# Fitting a small protein to a prolyl isomerase

How does a binder grip a greasy pocket whose rim is polar and charged? Our target, a peptidyl-prolyl cis-trans isomerase from an amniote, poses that problem. Nonpolar side chains line the pocket, while arginines, lysines and asparagines around it need new partners wherever water is displaced.

The target sequence, which may be one domain of the protein: LRLHFSCFNNGCSVTLHTDVGDIKIEVFCERTPKTCENFLALCASNYYNGCIFHRNIKGFMVQTGDPTGTGRGGSSIWGKKFEDEYSEYLKHSVRGVVSMANNGPNTNGSQFFITYGKQPHLDMKYTVFGKVIDGLETLDELEKLPVNEKTYRPLNDVHIKDITIHANPFAQ

The starting design, a 63-residue minibinder: ISKEDLLKAKQMLMISDPDYDSEVEEEFEKFVYKRAEELGLKSLSPDDYSMIVNEFIAWKKAQ

Backbone model:
């Protein structure tokens, strides 16, 4: 998919429609342009439709974005890992920060996580590219869900059903 | 090495390792203490957490 979204011209946001409610996320296109291009393109291609929240750790974060549901999968819109995009202005400073998961430097694919609180030890190690701007009650519902004690996988799968992309909130 | 340092290192591993469970946790804890001792570290910085996690992942992959 080669769609070029207008993140650079306007604020962009998406809504994740999940089994437990909606989560609206603003994405930071100016400071993380490649990460946002990837995320929005994957949203537009329905790549995340049906993905589960495969790891959910109370007080820490919830992780998703792997279409295989195993935690081992997922690929960027380009089909390869891509570089980190750190900014001193974008940190894991509050509940609801949206950041790319990785397994080492410059290994971003499709998996991302949403923080349940301040996690400063993740700063400059994981690319922050967005924040929750509506639907914090949905995060509360996710955080409460029972999980496997050893793996933190929710006992019952919770899905991203689909995603709405909001190009310009002033267009309404 | 404080319990807080160890927790933060484990949290970084949890993001990266889809197979994280109690056995991996125990193995990683031993790895953290060993590497901190080898490096003469009394406490861990965020750079230390990241380095040790990446080393552990590479070490496991090489097994």
């Amino acid at each position: 998919l080669r769609l070029h979204f207008s993140c650079f011209n306007n604020g962009c946001s998406v809504t994740l429609h999940t089994d437990v409610g909606d989560i609206k996320i603003e994405v930071f296109c100016e400071r993380t342009p490649k990460t946002c291009e990837n995320f929005l393109a994957l949203c537009a291609s329905n790549y995340y439709n049906g993905c589960i929240f495969h790891r959910n750790i109370k007080g820490f974060m919830v992780q998703t974005g792997d279409p295989t549901g195993t935690g081992r999968g997922g690929s960027s819109i380009w089909g390869k890992k891509f570089e980190d995009e750190y900014s001193e202005y974008l940190k894991h400073s509050v509940r609801g920060v949206v950041s790319m998961a990785n397994n080492g430097p410059n290994t971003n694919g499709s998996q991302f996580f949403i923080t349940y609180g301040k996690q400063p030890h993740l700063d400059m190690k994981y690319t922050v590219f967005g924040k929750v701007i509506d639907g914090l009650e949905t995060l509360d519902e996710l955080e409460k869900l029972p999980v496997n004690e050893k793996t933190y996988r929710p006992l019952n799968d919770v899905h991203i059903k689909d995603i709405t992309i909001h190009a310009n909130p002033f267009a309404q | 090495i404080s319990k807080e340092d160890l927790l933060k290192a484990k949290q970084m591993l949890m993001i990266s390792d889809p197979d994280y469970d109690s056995e991996v946790e125990e193995e990683f804890e031993k790895f953290v203490y060993k590497r901190a001792e080898e490096l003469g570290l009394k406490s861990l910085s965020p750079d230390d957490y990241s380095m040790i996690v990446n080393e552990f992942i590479a070490w496991k992959k090489a097994q």

All the structures are computed, and every effect on binding is judged from those models rather than measured.

At the start, the binder's first helix places Ile15 among target Phe60, Ala101, Phe113, Leu122 and Tyr126. The following loop passes target Arg55 and Arg72, and the third helix meets target His121 and Lys125. Each candidate is made from the incumbent, the best design so far, and compared with it.

## The end of the first helix and its loop

What happens if we change the binder's serine 16 to glutamine, aspartate 21 to asparagine and serine 45 to threonine? The candidate is a better predicted binder and becomes the incumbent, with all three edits. At the helix end, Ser16 hydrogen bonds to the backbone of target Asn102. The longer Gln16 instead touches and hydrogen bonds to target Tyr126, keeping contact with Asn103. In the binder's loops, Asn21 only grazes target Lys150, which Asp21 rests against, and position 45 has no lasting partner. Glutamine is a plausible contributor, but this candidate cannot separate the edits.

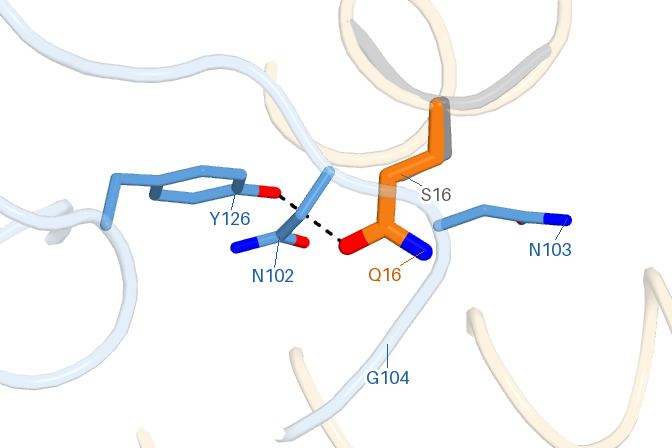
Serine 16 to glutamine, with the old side chain gray, the new one orange, and target Asn102, Asn103, Gly104 and Tyr126 blue. In every panel, a dashed line is a polar contact in that particular model; the discussion ignores those that don't recur across predictions.

How does the loop take aspartate 19 to tryptophan with tyrosine 20 to histidine? Predicted binding is far worse. Trp19 lies against target Arg72 but cannot form the aspartate's salt bridge. His20 still meets target Tyr152, though without the backbone hydrogen bond that the incumbent's Tyr20 makes to target Arg55. Either polar loss could matter.

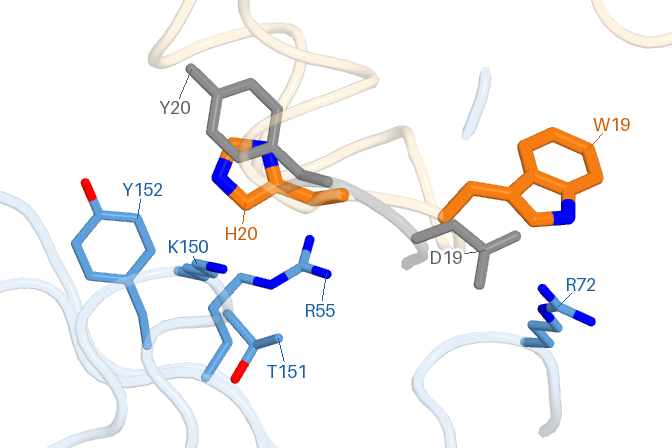
Aspartate 19 to tryptophan and tyrosine 20 to histidine, near target Arg55, Arg72 and Tyr152.

Suppose we return glutamine 16 to serine and, on the third helix, change serine 50 to aspartate? This is a much poorer predicted binder. Ser16 regains its bond to target Asn102 and gives up Tyr126. Asp50 touches target Lys125 as serine does, with no salt bridge. This pairing alone cannot tell us how the cost is shared.

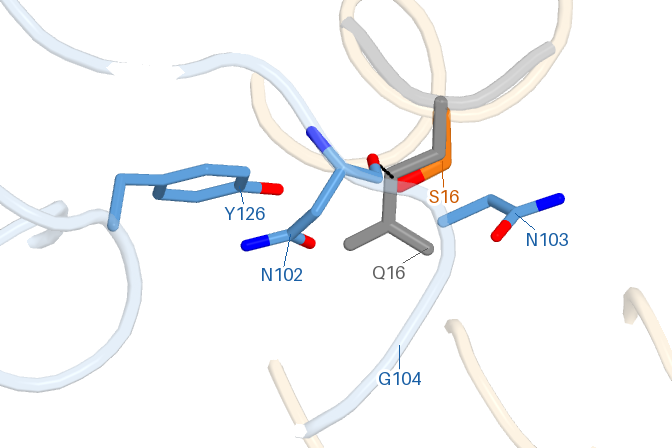
Glutamine 16 to serine, beside target Asn102, Asn103 and Tyr126.

What if glutamine 16 to serine comes with proline 18 to alanine instead? The candidate is predicted to bind worse. Here Ser16 merely brushes target Asn102 and Asn103. Ala18 preserves the loop's backbone bond to target Arg55 but lacks the proline's contacts with Gly71 and Arg72. A gained bond from the backbone of binder Met12 to target Tyr126 apparently does not compensate.

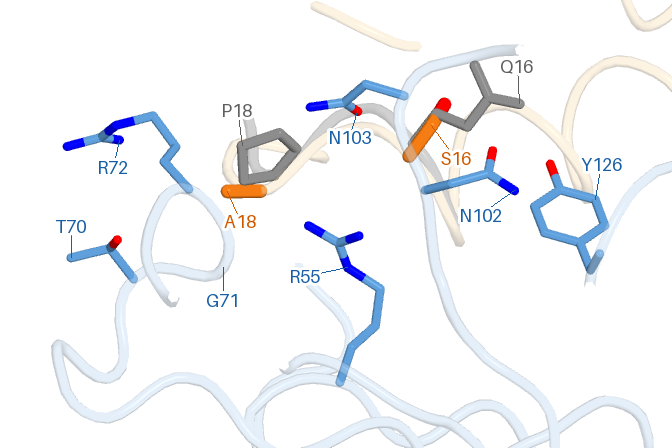
Proline 18 to alanine and glutamine 16 to serine, with target Arg55, Arg72, Asn102 and Tyr126.

And glutamine 16 to alanine, by itself? The predicted effect is negative. Alanine suits a helix and still touches target Asn103, but its methyl group neither reaches Tyr126 nor hydrogen bonds. With only one edit, we can more safely infer that glutamine's reach and polar tip are useful.

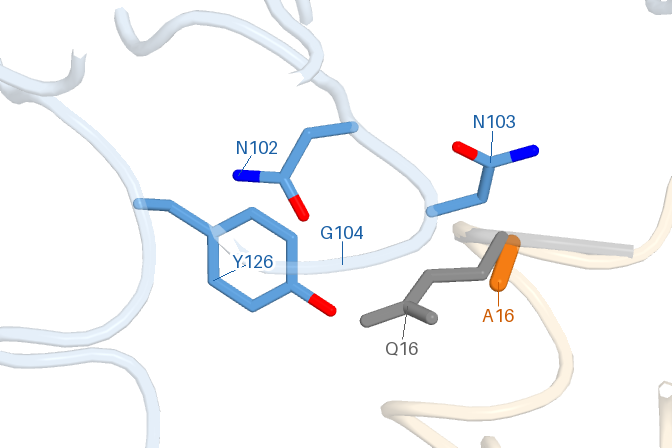
Glutamine 16 to alanine, near target Asn103 and Tyr126.

## The pocket and its surroundings

What comes of lysine 8 to threonine, isoleucine 15 to tryptophan and serine 22 to tryptophan together? The candidate is predicted to bind far more weakly, and it cannot be placed reliably on the target. In the incumbent, Lys8 meets target His121, Ile15 fills the pocket, and Ser22 on the second helix meets target Lys150. Tryptophan may overfill the pocket, but three edits and no trustworthy structure leave that a guess.

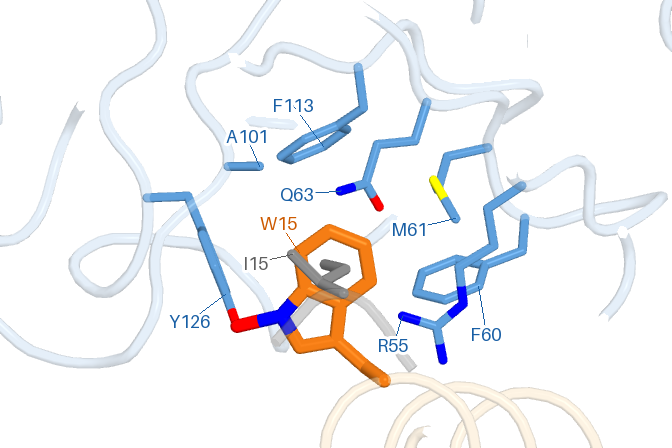
Isoleucine 15 to tryptophan, among target Phe60, Met61, Ala101, Phe113 and Tyr126.

Does lysine 3 to glutamate, a charge reversal early in the first helix, make a difference? Predicted binding is essentially unchanged, and the incumbent stays. Neither side chain keeps in touch with the target, which probably explains the indifference.

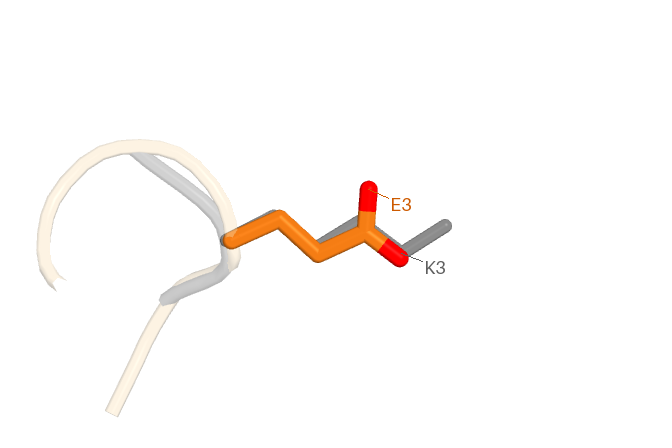
Lysine 3 to glutamate, with no target residue close enough to draw.

What about proline 18 to glycine in the loop, with the binder's isoleucine 57 to leucine in the third helix? The pair is predicted to bind more tightly, and both edits carry forward. Gly18 keeps the backbone bond to target Arg55 while leaving Gly71 and Arg72. Binder Leu57, like the isoleucine, only skims target Asn103, and binder Pro46 now reaches target His121. Glycine's flexibility might let the binder settle differently, but neither edit can be credited alone.

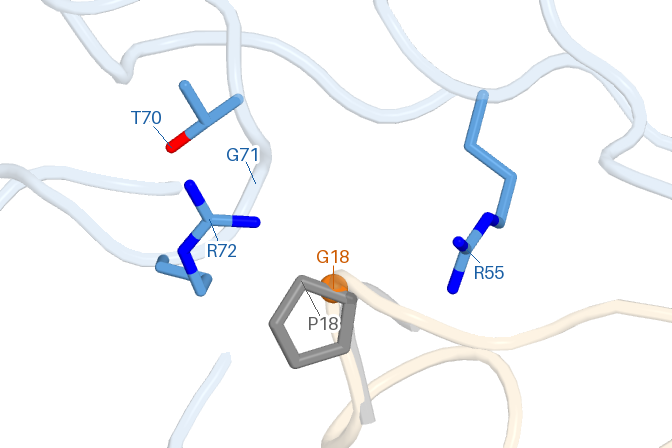
Proline 18 to glycine, beside target Arg55, Thr70, Gly71 and Arg72.

On this new incumbent, what does glutamine 16 to serine do alone? It gives a poorer predicted binder. Serine again bonds to the backbone of target Asn102 and loses Tyr126. As with alanine, the likely lesson is that reaching the tyrosine is worth more than anything the short side chain offers.

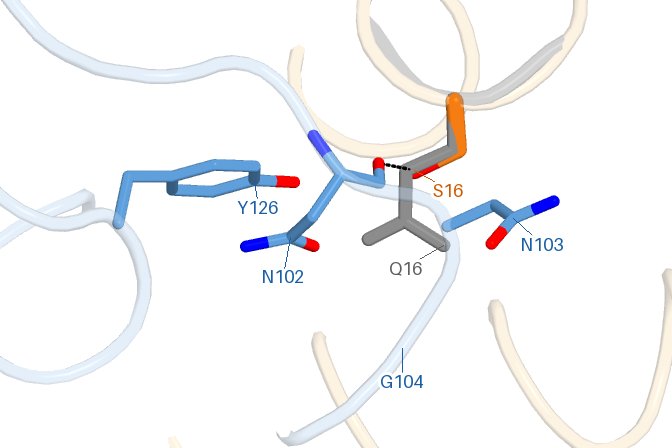
Glutamine 16 to serine, with target Asn102, Asn103, Gly104 and Tyr126.

How does isoleucine 15 to phenylalanine fare? The predicted effect is strongly negative, and no dependable arrangement of the complex emerges. Both residues are nonpolar, so greasiness is evidently not enough. Ile15 nestles into the pocket while its backbone bonds to target Gln63. A rigid ring probably has the wrong size or shape, which would also fit the tryptophan candidate.

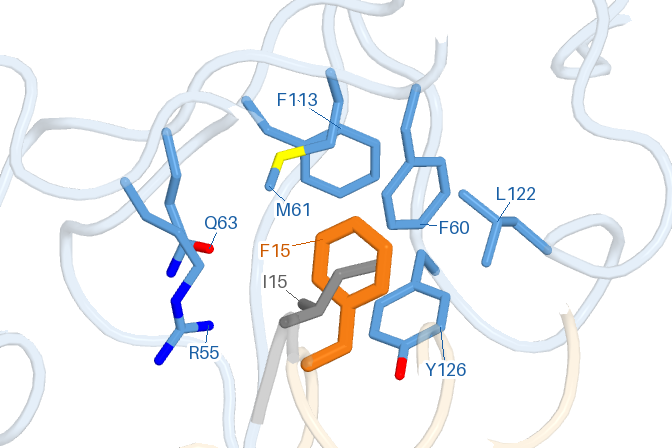
Isoleucine 15 to phenylalanine, among target Phe60, Gln63, Phe113, Leu122 and Tyr126.

One helical turn away, what follows from glutamine 11 to methionine? Binding is predicted to be much weaker. Methionine is similar in size and still lies against target Phe60, but the hydrogen bond to target His121 disappears with the amide. That bond appears to be an important part of Gln11's job.

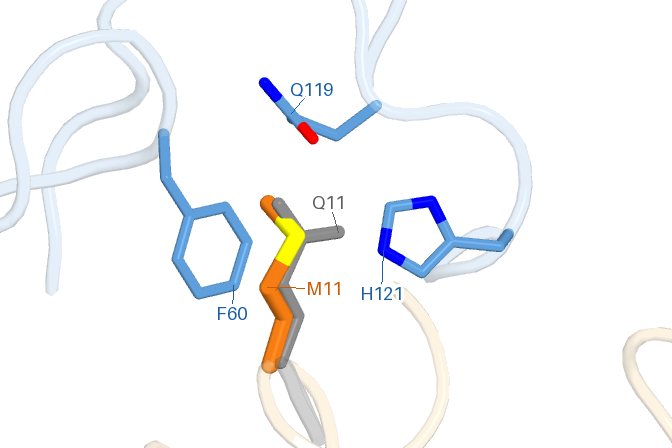
Glutamine 11 to methionine, near target Phe60, Gln119 and His121.

## Around the rim

Where do glutamine 11 to phenylalanine, glutamine 16 to histidine and aspartate 47 to serine take us? To a far poorer predicted binder, whose position on the target is uncertain. The edits replace the incumbent's hydrogen bond partners for target His121 and Tyr126 and its salt bridge partner for Lys125. Disturbing all three could be costly, though we cannot say what the replacements do.

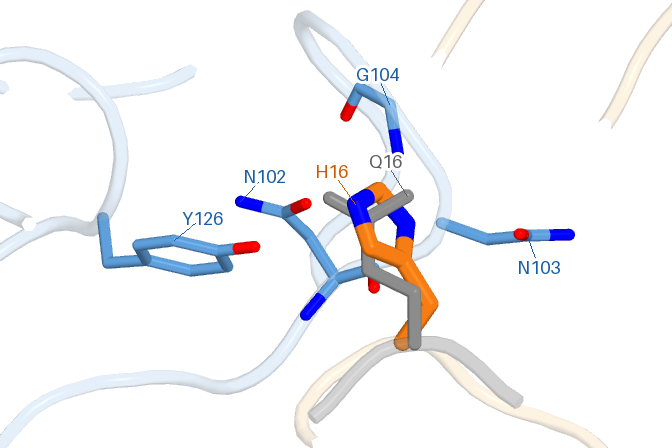
Glutamine 16 to histidine, beside target Asn102, Asn103 and Tyr126.

How does the third helix respond to proline 46 to tyrosine with aspartate 47 to tyrosine? This candidate is predicted to bind far worse. Tyr46 retains contact with target His121 and adds Pro120, whereas Tyr47 loses the salt bridge to target Lys125 and finds no stable partner. The lost charge pair may outweigh the added surface, although removing proline could also alter the helix's start.

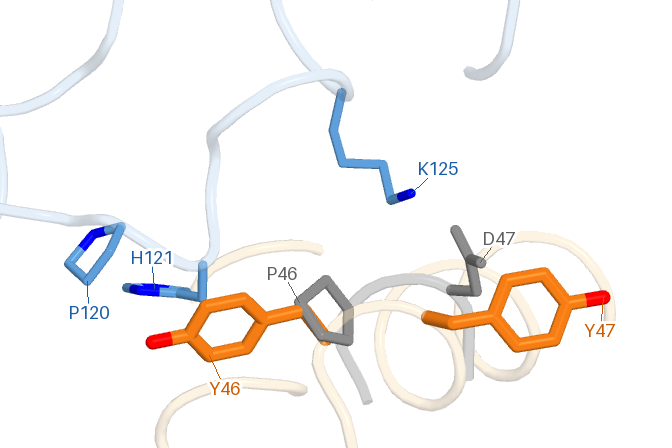
Proline 46 to tyrosine and aspartate 47 to tyrosine, with target Pro120, His121 and Lys125.

What would you expect of glutamine 16 to glycine with tyrosine 20 to phenylalanine? Predicted binding falls sharply. Phe20 still meets target Tyr152. Gly16 makes a backbone bond to target Arg55 but abandons Asn102, Asn103 and Tyr126. Meanwhile binder Asp17 loses its own bond to that arginine, and binder Ser22 leaves target Lys150. The changes suggest a disturbed helix end, without excluding a role for the missing hydroxyl.

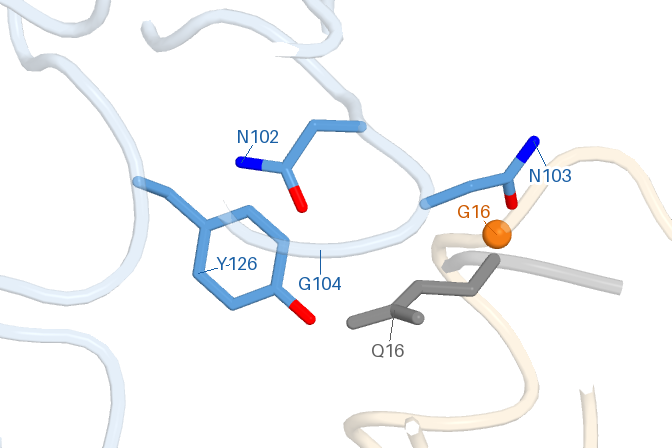
Glutamine 16 to glycine, near target Asn102, Asn103 and Tyr126.

And of methionine 12 to glutamine in the first helix, with serine 22 to asparagine in the second? The predicted effect is large and negative. Gln12 trades methionine's contacts with target Leu122 and Lys125 for hydrogen bonds to Tyr126 and the His121 backbone. Asn22 adds a bond between its backbone and that of target Lys150. Polar groups must shed water to form such bonds, and perhaps these do not repay the cost.

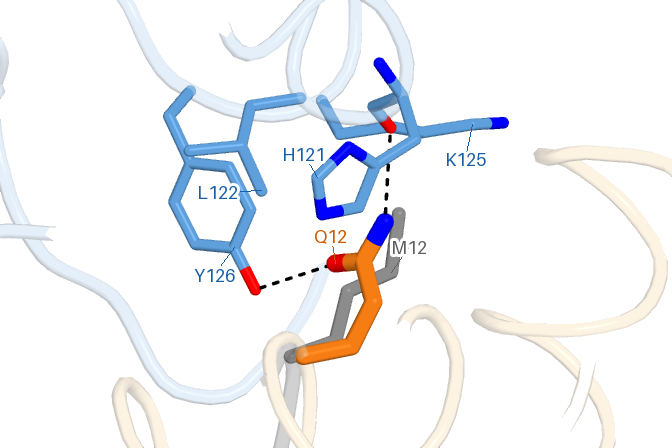
Methionine 12 to glutamine, among target His121, Leu122, Lys125 and Tyr126.

What if we combine lysine 8 to glutamate, aspartate 17 to serine and tyrosine 20 to tryptophan? We get a much poorer predicted binder. The three positions keep their respective target partners, His121, Arg55 and Tyr152. Binder Met12 leaves target Leu122 and Lys125 and gains a backbone bond to Tyr126. Altered charge or bulk may be responsible, but the contacts give no clear explanation.

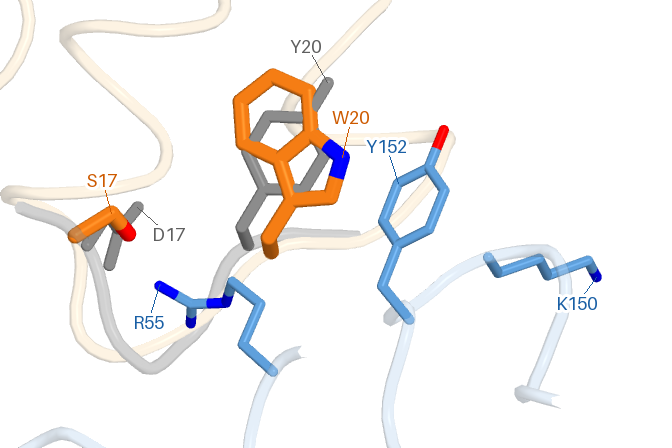
Tyrosine 20 to tryptophan and aspartate 17 to serine, with target Arg55, Lys150 and Tyr152.

What does serine 50 to aspartate do on its own? It is predicted to bind far more weakly. Asp50 touches target Lys125, as serine does, yet again forms no salt bridge, and binder Met12 slips off target Leu122. The binder's Asp47 already pairs with that lysine, so a second carboxylate one turn away may bring mostly repulsion and the cost of shedding water.

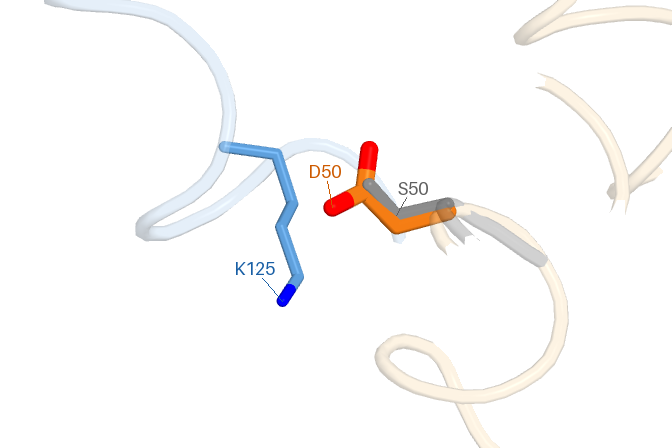
Serine 50 to aspartate, beside target Lys125.

How does glutamine 16 to tyrosine compare with the incumbent? Its predicted binding is much worse. The ring touches target Asn103, Gly104 and Tyr126 but makes no hydrogen bond to the last. Elsewhere, binder Ile15 loses its backbone bond to target Gln63, and binder Pro46 leaves target His121. The bulky ring may nudge the whole binder out of its seat.

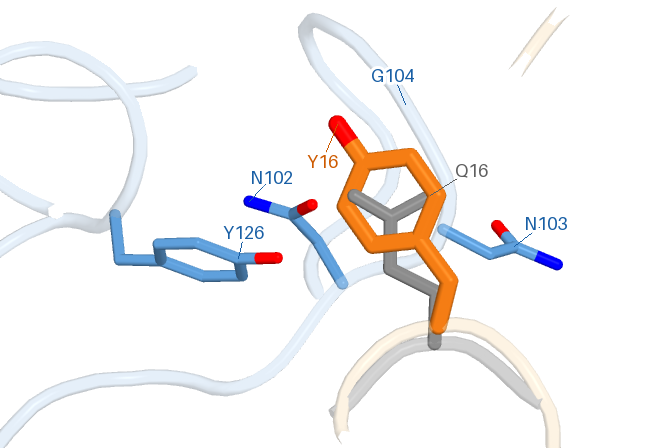
Glutamine 16 to tyrosine, near target Asn103, Gly104 and Tyr126.

What happens with tyrosine 49 to methionine, on the third helix? The candidate is predicted to bind better and becomes the incumbent. Tyr49 rests against target His121, whereas Met49 hardly reaches it. Binder Met12 now contacts that histidine in place of target Leu122 and Lys125. A slimmer, flexible neighbor may give Met12 room, though the contacts do not settle this. Those same Met12 contacts vanish in some poorer candidates, so their loss alone is unlikely to explain those outcomes.

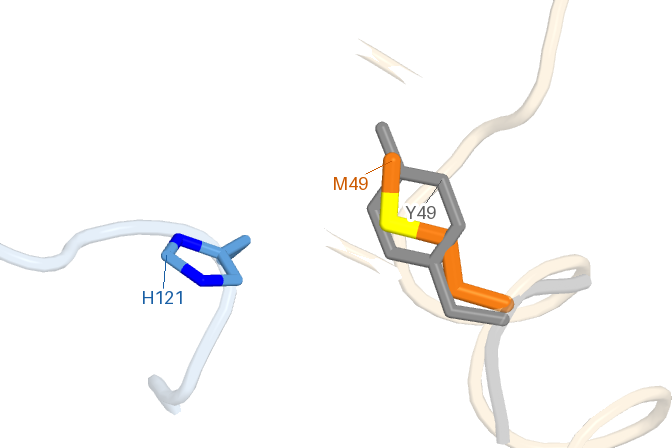
Tyrosine 49 to methionine, beside target His121.

## The whole interface

That candidate is the best overall, and it is predicted to bind far better than the starting design, with a confidently modelled interface. It carries six new residues: Gln16, Gly18, Asn21, Thr45, Met49 and Leu57.

Its sequence: ISKEDLLKAKQMLMIQDGDYNSEVEEEFEKFVYKRAEELGLKSLTPDDMSMIVNEFLAWKKAQ

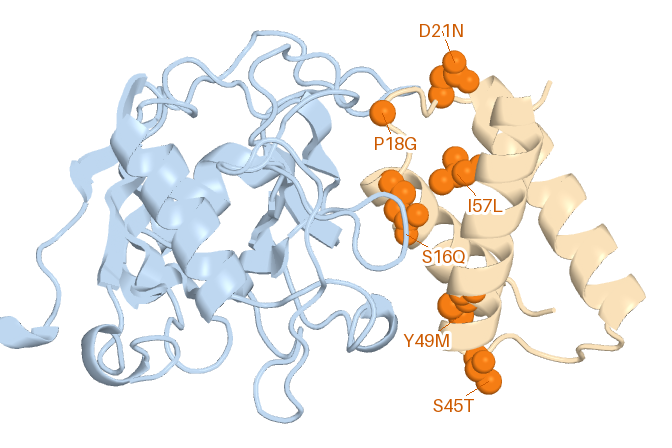
The final complex, with the target pale blue, the binder pale orange and the side chains that differ from the start as orange spheres.

So what does this target want? On the binder's first helix, the predictions favor a branched, nonpolar Ile15 in the pocket, flanked by amides: Gln11 for target His121 and Gln16 for target Tyr126. Single edits support all three. Met12 supplies a flexible nonpolar surface, as does the untested Met14 against target Ile57 and Tyr152.

In the loop, the favored design offers the backbone of Asp17 and Gly18 to target Arg55, and the charge of Asp19 to target Arg72. On the third helix, it presents acidic Asp47 and small, neutral Ser50 to target Lys125, with methionine preferred to tyrosine at binder position 49. The evidence for Gly18, Asp19 and Asp47 is less direct, since they change only alongside other residues.

The predictions favor avoiding aromatic rings at binder position 15, short or bulky replacements at 16, loss of the hydrogen bond at 11 and an extra negative charge at 50.